Researcher: The target is a resolvase HTH domain-containing protein from an uncultured Gammaproteobacteria bacterium, possibly one domain of it.

Target sequence: MDEIKQLKKQTKLMRKKRYYKSKLEPKRSKLLLMHSKGASIAEIQRWLLSERIKVNYSTVYRFIKG

Starting nanobody, numbered sequentially along the chain: EVQLAESGGGLVEPGGSLRLSCAASGRTSDIYPMGWGRQAPGKQRELVATIYSSGYTVYVDSVKGRFTISRDNAKNTVYLQMNSLKPEDTAVYYCNARYQVGRYSEGESWGQGTQVTVSS

Folding the sequences together gives this model.
């Protein structure tokens, strides 16, 4: 039954990645422009929160990194 | 710490082309964008082109269509192909890299610069 637990963990991770992609992808050009102009990952995270998008630092970092 | 070494600057006539190169060394595994900035006499340094690990590129409007940034991930090297050069492009061009430091912070490195002069 450990295989089922692993499959369920994979499903949760895939759903989480899809959710953040759907919230961030429409803003990709703006986020990368902000970052290219010197905004830090933490500053971008703060801006996203002001846009009612709560994502952790590592999610923003991975999105910007690609 | 990341060290950056630029090359490829020079003197060129308006309408000409140059290709800049920048090699990164040191702690390069955490670099995630690299790019080019420039500083003209009496002006502030501005970033002009950035390329991310994904291949996504960002340019300032003044160079769109004329400059192309590219990278060779195996060599940790980025290139700036500059075409249709104008006197306004005259500046010292600096390579830039940003990289992850620890859990929640990032570092930034700038190279020493390479002079690009566009004059008739």
């Amino acid at each position: 039954m450990d295989e089922i637990k692993q499959l369920k963990k994979q499903t949760k991770l895939m759903r989480k990645k899809r959710y953040y992609k759907s919230k961030l992808e429409p803003k990709r050009s703006k986020l990368l422009l902000m970052h290219s102009k010197g905004a830090s990952i933490a500053e971008i995270q703060r801006w996203l929160l002001s846009e009612r998008i709560k994502v952790n630092y590592s999610t923003v970092y991975r999105f910007i990194k690609g | 710490e990341v060290q950056l070494a630029e090359s490829g600057g020079g003197l060129v006539e308006p309408g000409g082309s140059l290709r800049l190169s920048c090699a990164a060394s040191g702690r390069t595994s955490d670099i995630y964008p690299m790019g080019w900035g420039r500083q003209a006499p009496g002006k502030q340094r501005e970033l002009v082109a950035t390329i991310y690990s994904s291949g996504y590129t960002v340019y300032v409007d003044s160079v769109k269509g004329r400059f192309t940034i590219s990278r060779d991930n195996a060599k940790n090297t980025v290139y700036l192909q500059m075409n249709s050069l104008k006197p306004e492009d005259t500046a010292v061009y600096y390579c830039n890299a940003r990289y992850q430091v620890g859990r929640y912070s990032e570092g930034e490195s700038w190279g020493q610069g390479t002079q690009v002069t566009v004059s008739s």

Modeller: All structures and binding effects here are computed, not measured.

Researcher: The first trial makes Ser53Arg, Ser54Thr and Tyr56His in the binder's CDR2. What happens?

Modeller: Together they are predicted to be helpful, giving a new parent sequence. Arg53 lies against target Lys65, as serine does. Thr54 only grazes target Arg28, Lys65 and Gly66, whereas serine rests on Gly66. His56 keeps tyrosine's contact with target Arg28 and Leu32 but loses its hydrogen bond to Ser29. These contacts don't explain the gain.

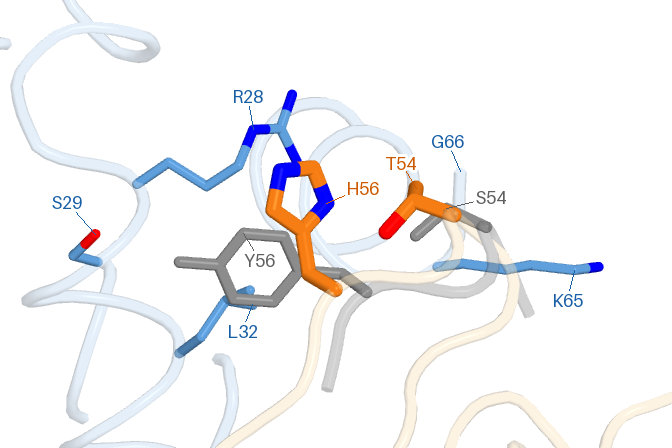
Tyr56His and Ser54Thr near target Arg28, Ser29, Leu32, Lys65 and Gly66, with old side chains gray, new ones orange and target residues blue. In every panel, a dashed line is a polar contact in that particular model; the text counts only contacts that most of the models share.

Researcher: What about Tyr52Asp, also in CDR2?

Modeller: It is predicted to be very harmful. In the parent sequence, Tyr52 nestles against target Leu32, His35 and Ile64, and hydrogen-bonds to His35 and the backbone of Leu32 and Ser36. The variant cannot be placed reliably. A short, charged side chain probably cannot cover that largely nonpolar patch.

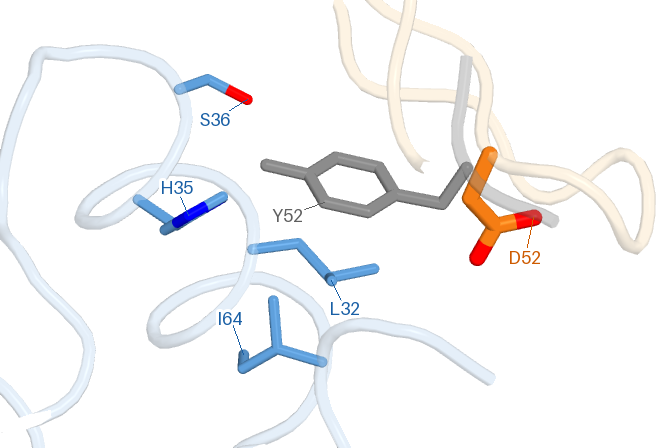
Tyr52Asp with target Leu32, His35, Ser36 and Ile64.

Researcher: How do Pro33Asn in CDR1, Tyr52Trp and Arg98Asn in CDR3 fare together?

Modeller: The prediction is that they are very harmful. All three original residues touch target His35, and Arg98 also hydrogen-bonds to the backbone of His35 and Ala39. No dependable binding position emerges for the variant. Disturbing several neighbours of that histidine may be too much, though the blame cannot be divided.

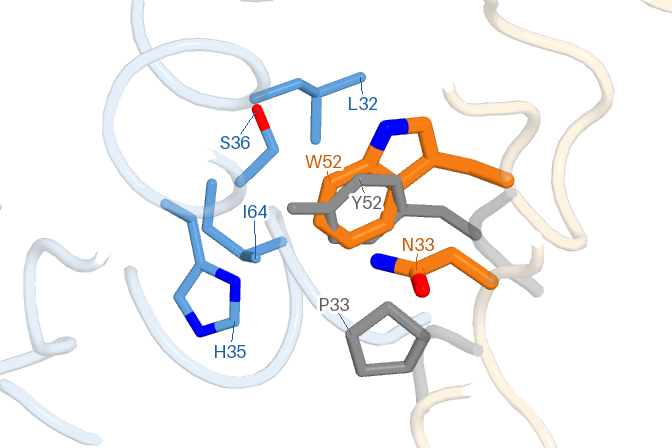
Tyr52Trp and Pro33Asn with target Leu32, His35, Ser36 and Ile64.

Researcher: And Tyr104His, in CDR3?

Modeller: That is predicted to be harmless, with no real gain, so the parent sequence stays. Tyr104 lies against target Tyr57 and makes a backbone hydrogen bond to it. Histidine loses the bond but keeps the contact, suggesting that a smaller ring suffices here.

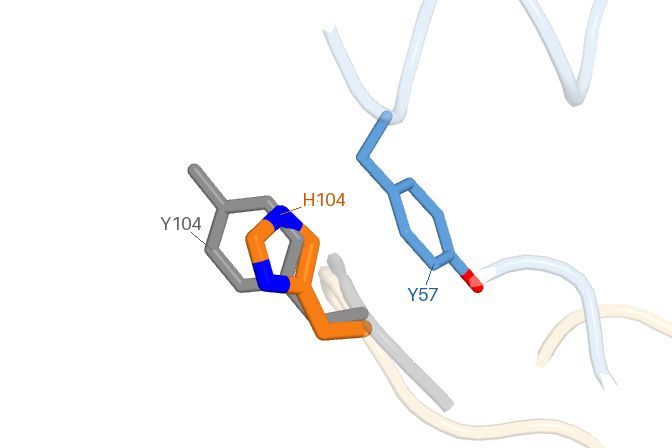
Tyr104His beside target Tyr57.

Researcher: Next come Tyr52Gln, His56Gln and, in CDR3, Glu106Thr.

Modeller: This set is predicted to be very harmful and is dropped. It removes the rings lying against target Leu32, along with the glutamate that hydrogen-bonds to target His35 in the parent sequence. The variant's placement is uncertain. Glutamine can form hydrogen bonds, but presumably makes a poor replacement for a broad aromatic face.

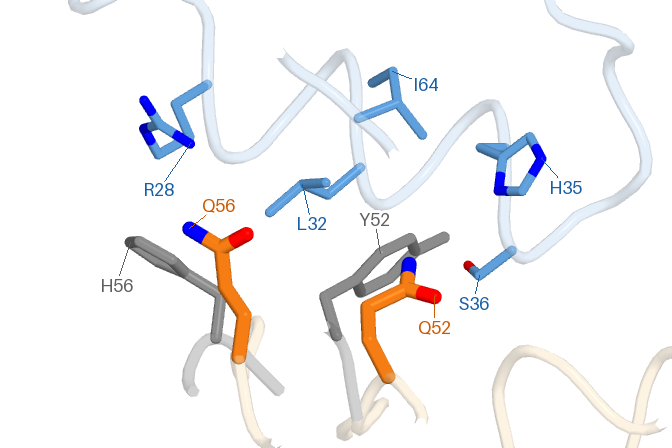
Tyr52Gln and His56Gln with target Arg28, Leu32, His35, Ser36 and Ile64.

Researcher: What do Arg53Ser, His56Tyr and Glu106Asp do?

Modeller: They are predicted to be harmful. Two restore starting residues, at positions touching target Lys65, Arg28 and Leu32. The third keeps the negative charge but shortens the side chain, which might put target His35 out of reach. Without a trustworthy model of this complex, that remains a guess.

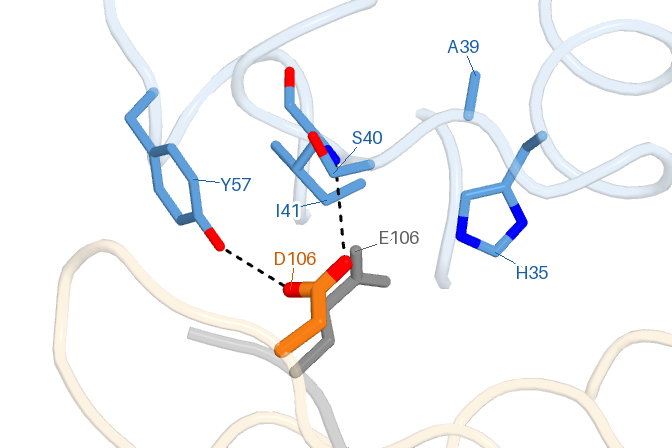
Glu106Asp with target His35, Ala39, Ser40, Ile41 and Tyr57.

Researcher: Suppose the binder takes Ser29Glu in CDR1, His56Asp and Glu106Leu.

Modeller: A harmful effect is predicted, and the binding position is unresolved. Binder Ser29 has no consistent target contact to lose. Asp56 might complement target Arg28, but gives up the ring against Leu32, while leucine at 106 cannot replace glutamate's hydrogen bond to target His35. Either loss could matter.

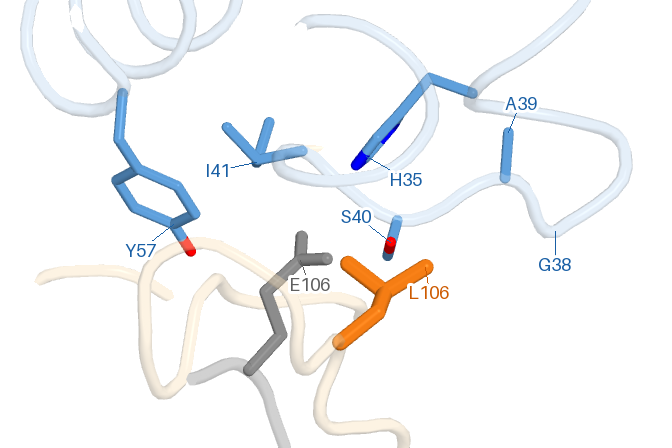
Glu106Leu, overlaid on the earlier design's pose, with target His35, Gly38, Ala39, Ser40, Ile41 and Tyr57.

Researcher: How about Asp30Gly and Tyr32Asn in CDR1, with Tyr52Ile?

Modeller: That combination is predicted to be very harmful. Asp30 only brushes target Tyr61, but Tyr32 hydrogen-bonds to target His35 and touches it, Tyr61, Ile64 and Lys65. The variant has no reliable fit. Losing both tyrosines likely strips much of the contact surface, and isoleucine, though hydrophobic, has no side-chain group for hydrogen bonding.

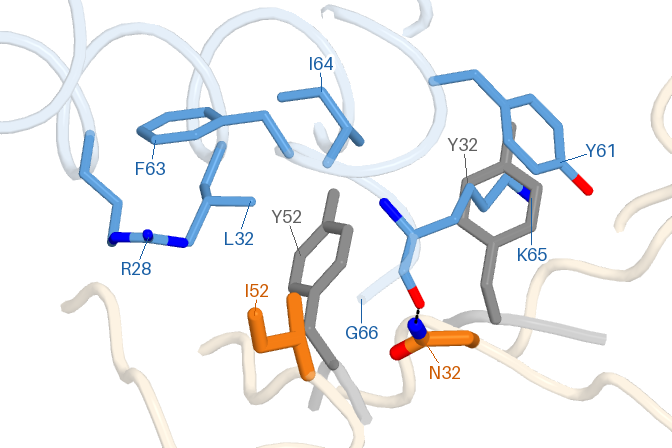
Tyr32Asn and Tyr52Ile with target Arg28, Leu32, Tyr61, Phe63, Ile64, Lys65 and Gly66.

Researcher: What does Arg98Phe do alone?

Modeller: It is predicted to be helpful and joins the parent sequence. Arginine's hydrogen bonds to the target backbone at His35 and Ala39 go, as does its contact with Gly38. Phenylalanine rests against His35, and the binder shifts. Binder Tyr32 leaves target His35 and Tyr61 and gains a backbone hydrogen bond to Lys65. Binder Arg53 now bonds to the backbone of Lys65 and touches Gly66. The benefit may come from this repositioning as much as from the ring.

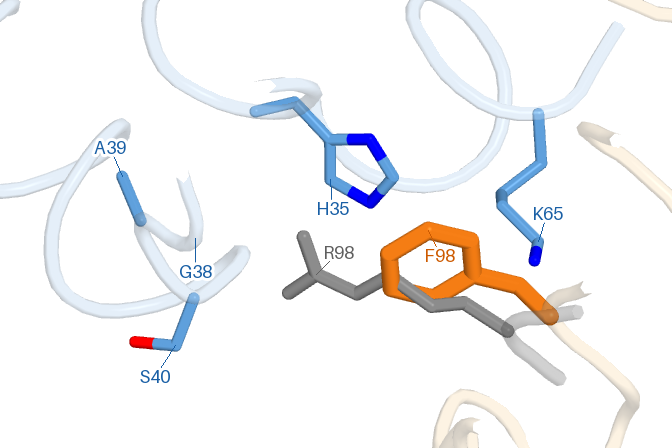
Arg98Phe with target His35, Gly38, Ala39, Ser40 and Lys65.

Researcher: Then there are Tyr32Phe, Pro33Ser and Phe98Arg.

Modeller: These are predicted to be helpful, and all three carry forward. Phe32 trades the backbone hydrogen bond to target Lys65 for close contact with His35 and Lys65. Ser33 gives up proline's contact with His35, while the restored Arg98 bonds to that residue's backbone.

Elsewhere, binder His56 gains a hydrogen bond to target Arg28, and binder Gln100 touches and bonds to target Tyr61. Binder Thr50 leaves target Ser36, Arg53 leaves Gly66, and Tyr52 loses its bond to the Leu32 backbone. No single substitution earns the credit, and the preference at 98 may depend on its neighbours.

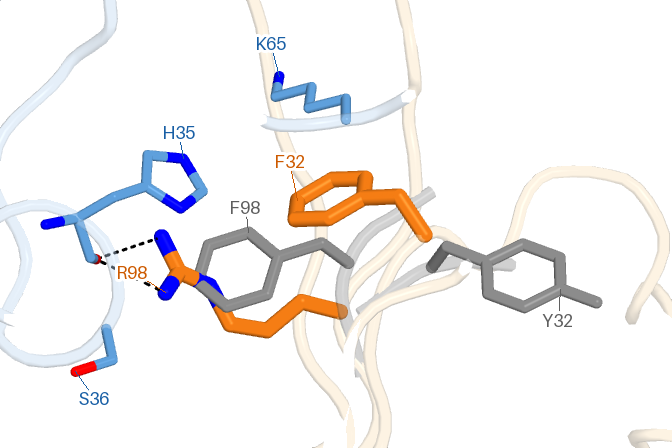
Phe98Arg and Tyr32Phe with target His35, Ser36 and Lys65.

Researcher: What follows from Tyr52Arg, Arg53Glu and Thr54Leu?

Modeller: They are predicted to be very harmful, leaving no credible binding arrangement. Tyr52's ring is replaced by a flexible, charged chain, probably ill suited to target Leu32 and Ile64. Glu53 might seem a match for target Lys65, but Arg53 bonds to that residue's backbone carbonyl, which a charged glutamate cannot do. Thr54 only skims the target's C-terminal end.

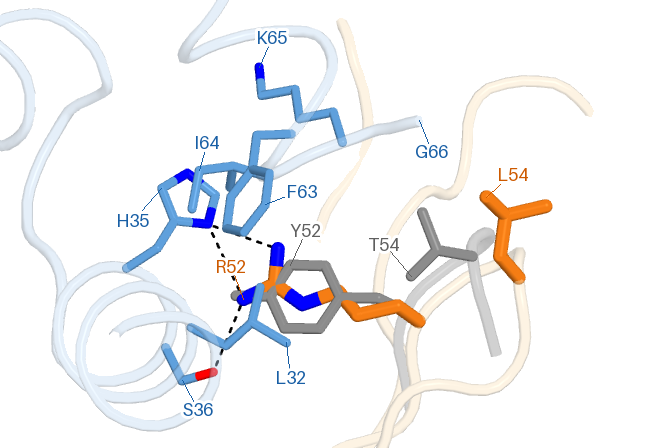
Tyr52Arg and Thr54Leu with target Leu32, His35, Ser36 and Phe63 through Gly66.

Researcher: And Glu106Thr by itself?

Modeller: On its own it is predicted to be harmful. Glu106 now hydrogen-bonds to target His35 and lies against Lys65, forming a salt bridge. Threonine retains only a faint contact with Lys65. Being short and neutral, it appears to lack both the reach and the charge this site favors.

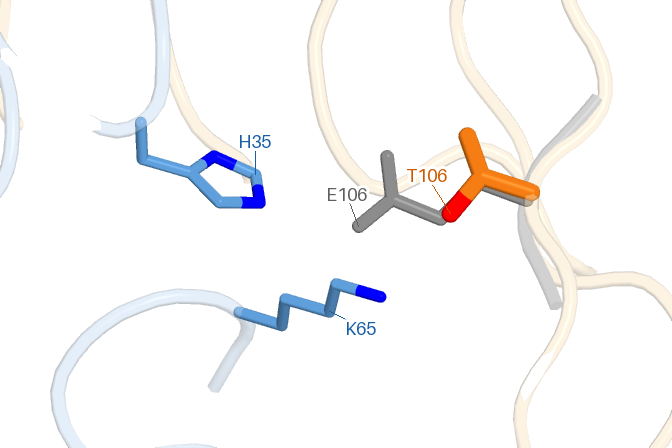
Glu106Thr with target His35 and Lys65.

Researcher: How does the binder take Phe32Tyr, Tyr52Pro and Tyr104Val?

Modeller: The predicted effect is very harmful, and the variant cannot be positioned with confidence. Phe32 touches target His35 and Lys65, but earlier parent sequences accommodate tyrosine there. The likelier causes are proline, which removes Tyr52's ring and hydroxyl and constrains the loop, and valine, which removes the ring beside target Tyr57.

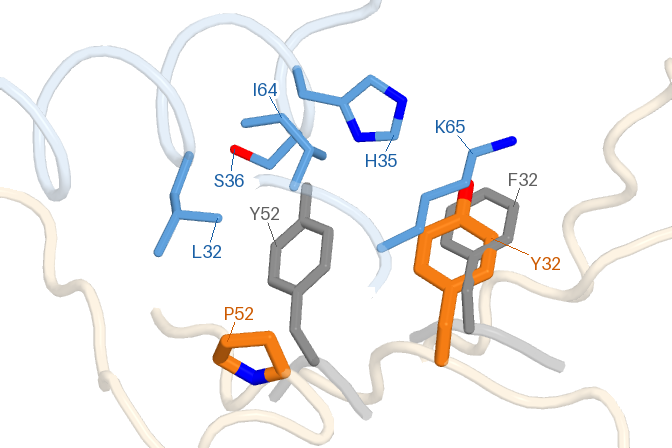
Tyr52Pro and Phe32Tyr with target Leu32, His35, Ser36, Ile64 and Lys65.

Researcher: What about Tyr52Trp, Arg98Lys and Tyr104Phe?

Modeller: Although each is chemically conservative, together they are predicted to be very harmful. Trp52 touches target Leu32, His35, Ser36 and Ile64, but lacks tyrosine's hydrogen bonds to His35 and the Ser36 backbone. Lys98 keeps the bond to the His35 backbone and adds one to that of Ser36, and Phe104 stays against target Tyr57. Position 52 is the main suspect, hinting that an aromatic surface alone is not enough.

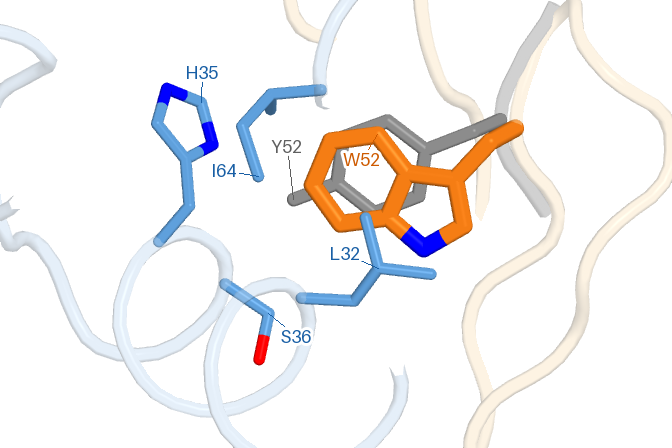
Tyr52Trp with target Leu32, His35, Ser36 and Ile64.

Researcher: Consider His56Lys, Arg98Leu and, in CDR3, Gln100Asn.

Modeller: This trio is predicted to be very harmful. Lys56 still touches target Arg28 and Leu32, but replaces a hydrogen bond to Arg28 with a nearby positive charge, probably repulsive. Leu98 loses the bond to the target's His35 backbone and hardly reaches that residue. Asn100 keeps hydrogen bonds to target Tyr61 and Lys65 but no longer lies against the ring. A new backbone hydrogen bond from binder Arg103 to target Tyr57 apparently cannot compensate.

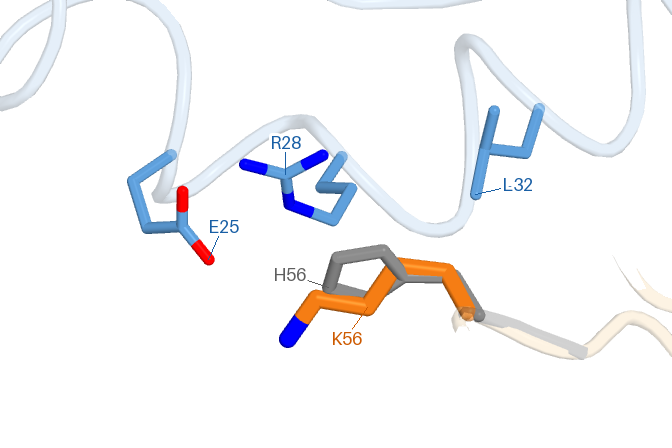
His56Lys with target Glu25, Arg28 and Leu32.

Researcher: And Tyr52Asn?

Modeller: It is predicted to be very harmful, with no reliable placement on the target. Asparagine can hydrogen-bond, but is likely too short to cover target Leu32 and Ile64 while reaching His35 and Ser36 as tyrosine does. Since it is neutral, aspartate's charge is probably not the whole explanation for the earlier loss.

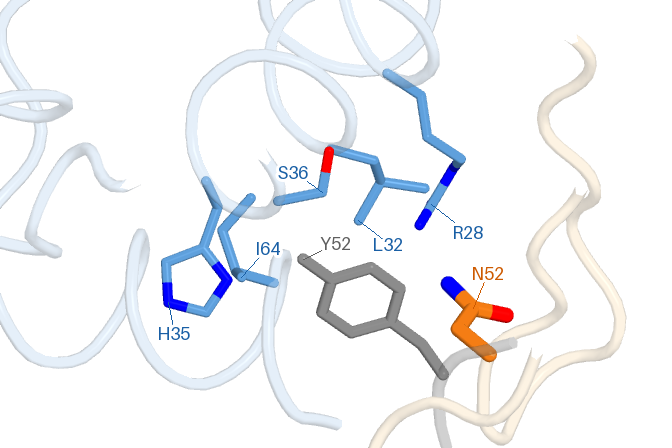
Tyr52Asn with target Arg28, Leu32, His35, Ser36 and Ile64.

Researcher: Which design comes out best overall?

Modeller: The parent sequence from the tenth trial, which differs from the start by Tyr32Phe, Pro33Ser, Ser53Arg, Ser54Thr and Tyr56His. It is predicted to be far better than the starting design, with moderate confidence in its interface.

Final sequence: EVQLAESGGGLVEPGGSLRLSCAASGRTSDIFSMGWGRQAPGKQRELVATIYRTGHTVYVDSVKGRFTISRDNAKNTVYLQMNSLKPEDTAVYYCNARYQVGRYSEGESWGQGTQVTVSS

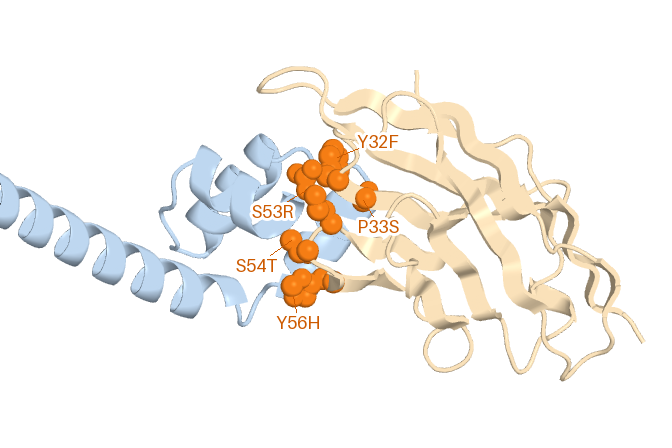
The whole final complex, with the target pale blue, the binder pale orange and side chains that differ from the start as orange spheres.

Researcher: What does this target want from a binder?

Modeller: The predictions favor tyrosine at binder position 52 most clearly, with its ring against target Leu32, His35 and Ile64 and hydrogen bonds to His35 and the Ser36 backbone. They also favor glutamate at 106, reaching target His35 and pairing with Lys65.

Support for the other positions comes mostly from combined substitutions. The favored arrangement has Phe32 against target His35 and Lys65, Arg53 bonding to the Lys65 backbone, His56 beside Arg28 and Leu32, and Gln100 at Tyr61 and Lys65. Binder Val58, never varied, touches target Leu32 and Leu33. Position 98 takes arginine or phenylalanine at target His35, seemingly depending on context, and 104 accepts tyrosine or histidine against target Tyr57.

The predictions argue against replacing Tyr52, even with tryptophan, against a short, neutral side chain at 106 and, more tentatively, against a positive charge at 56 beside target Arg28.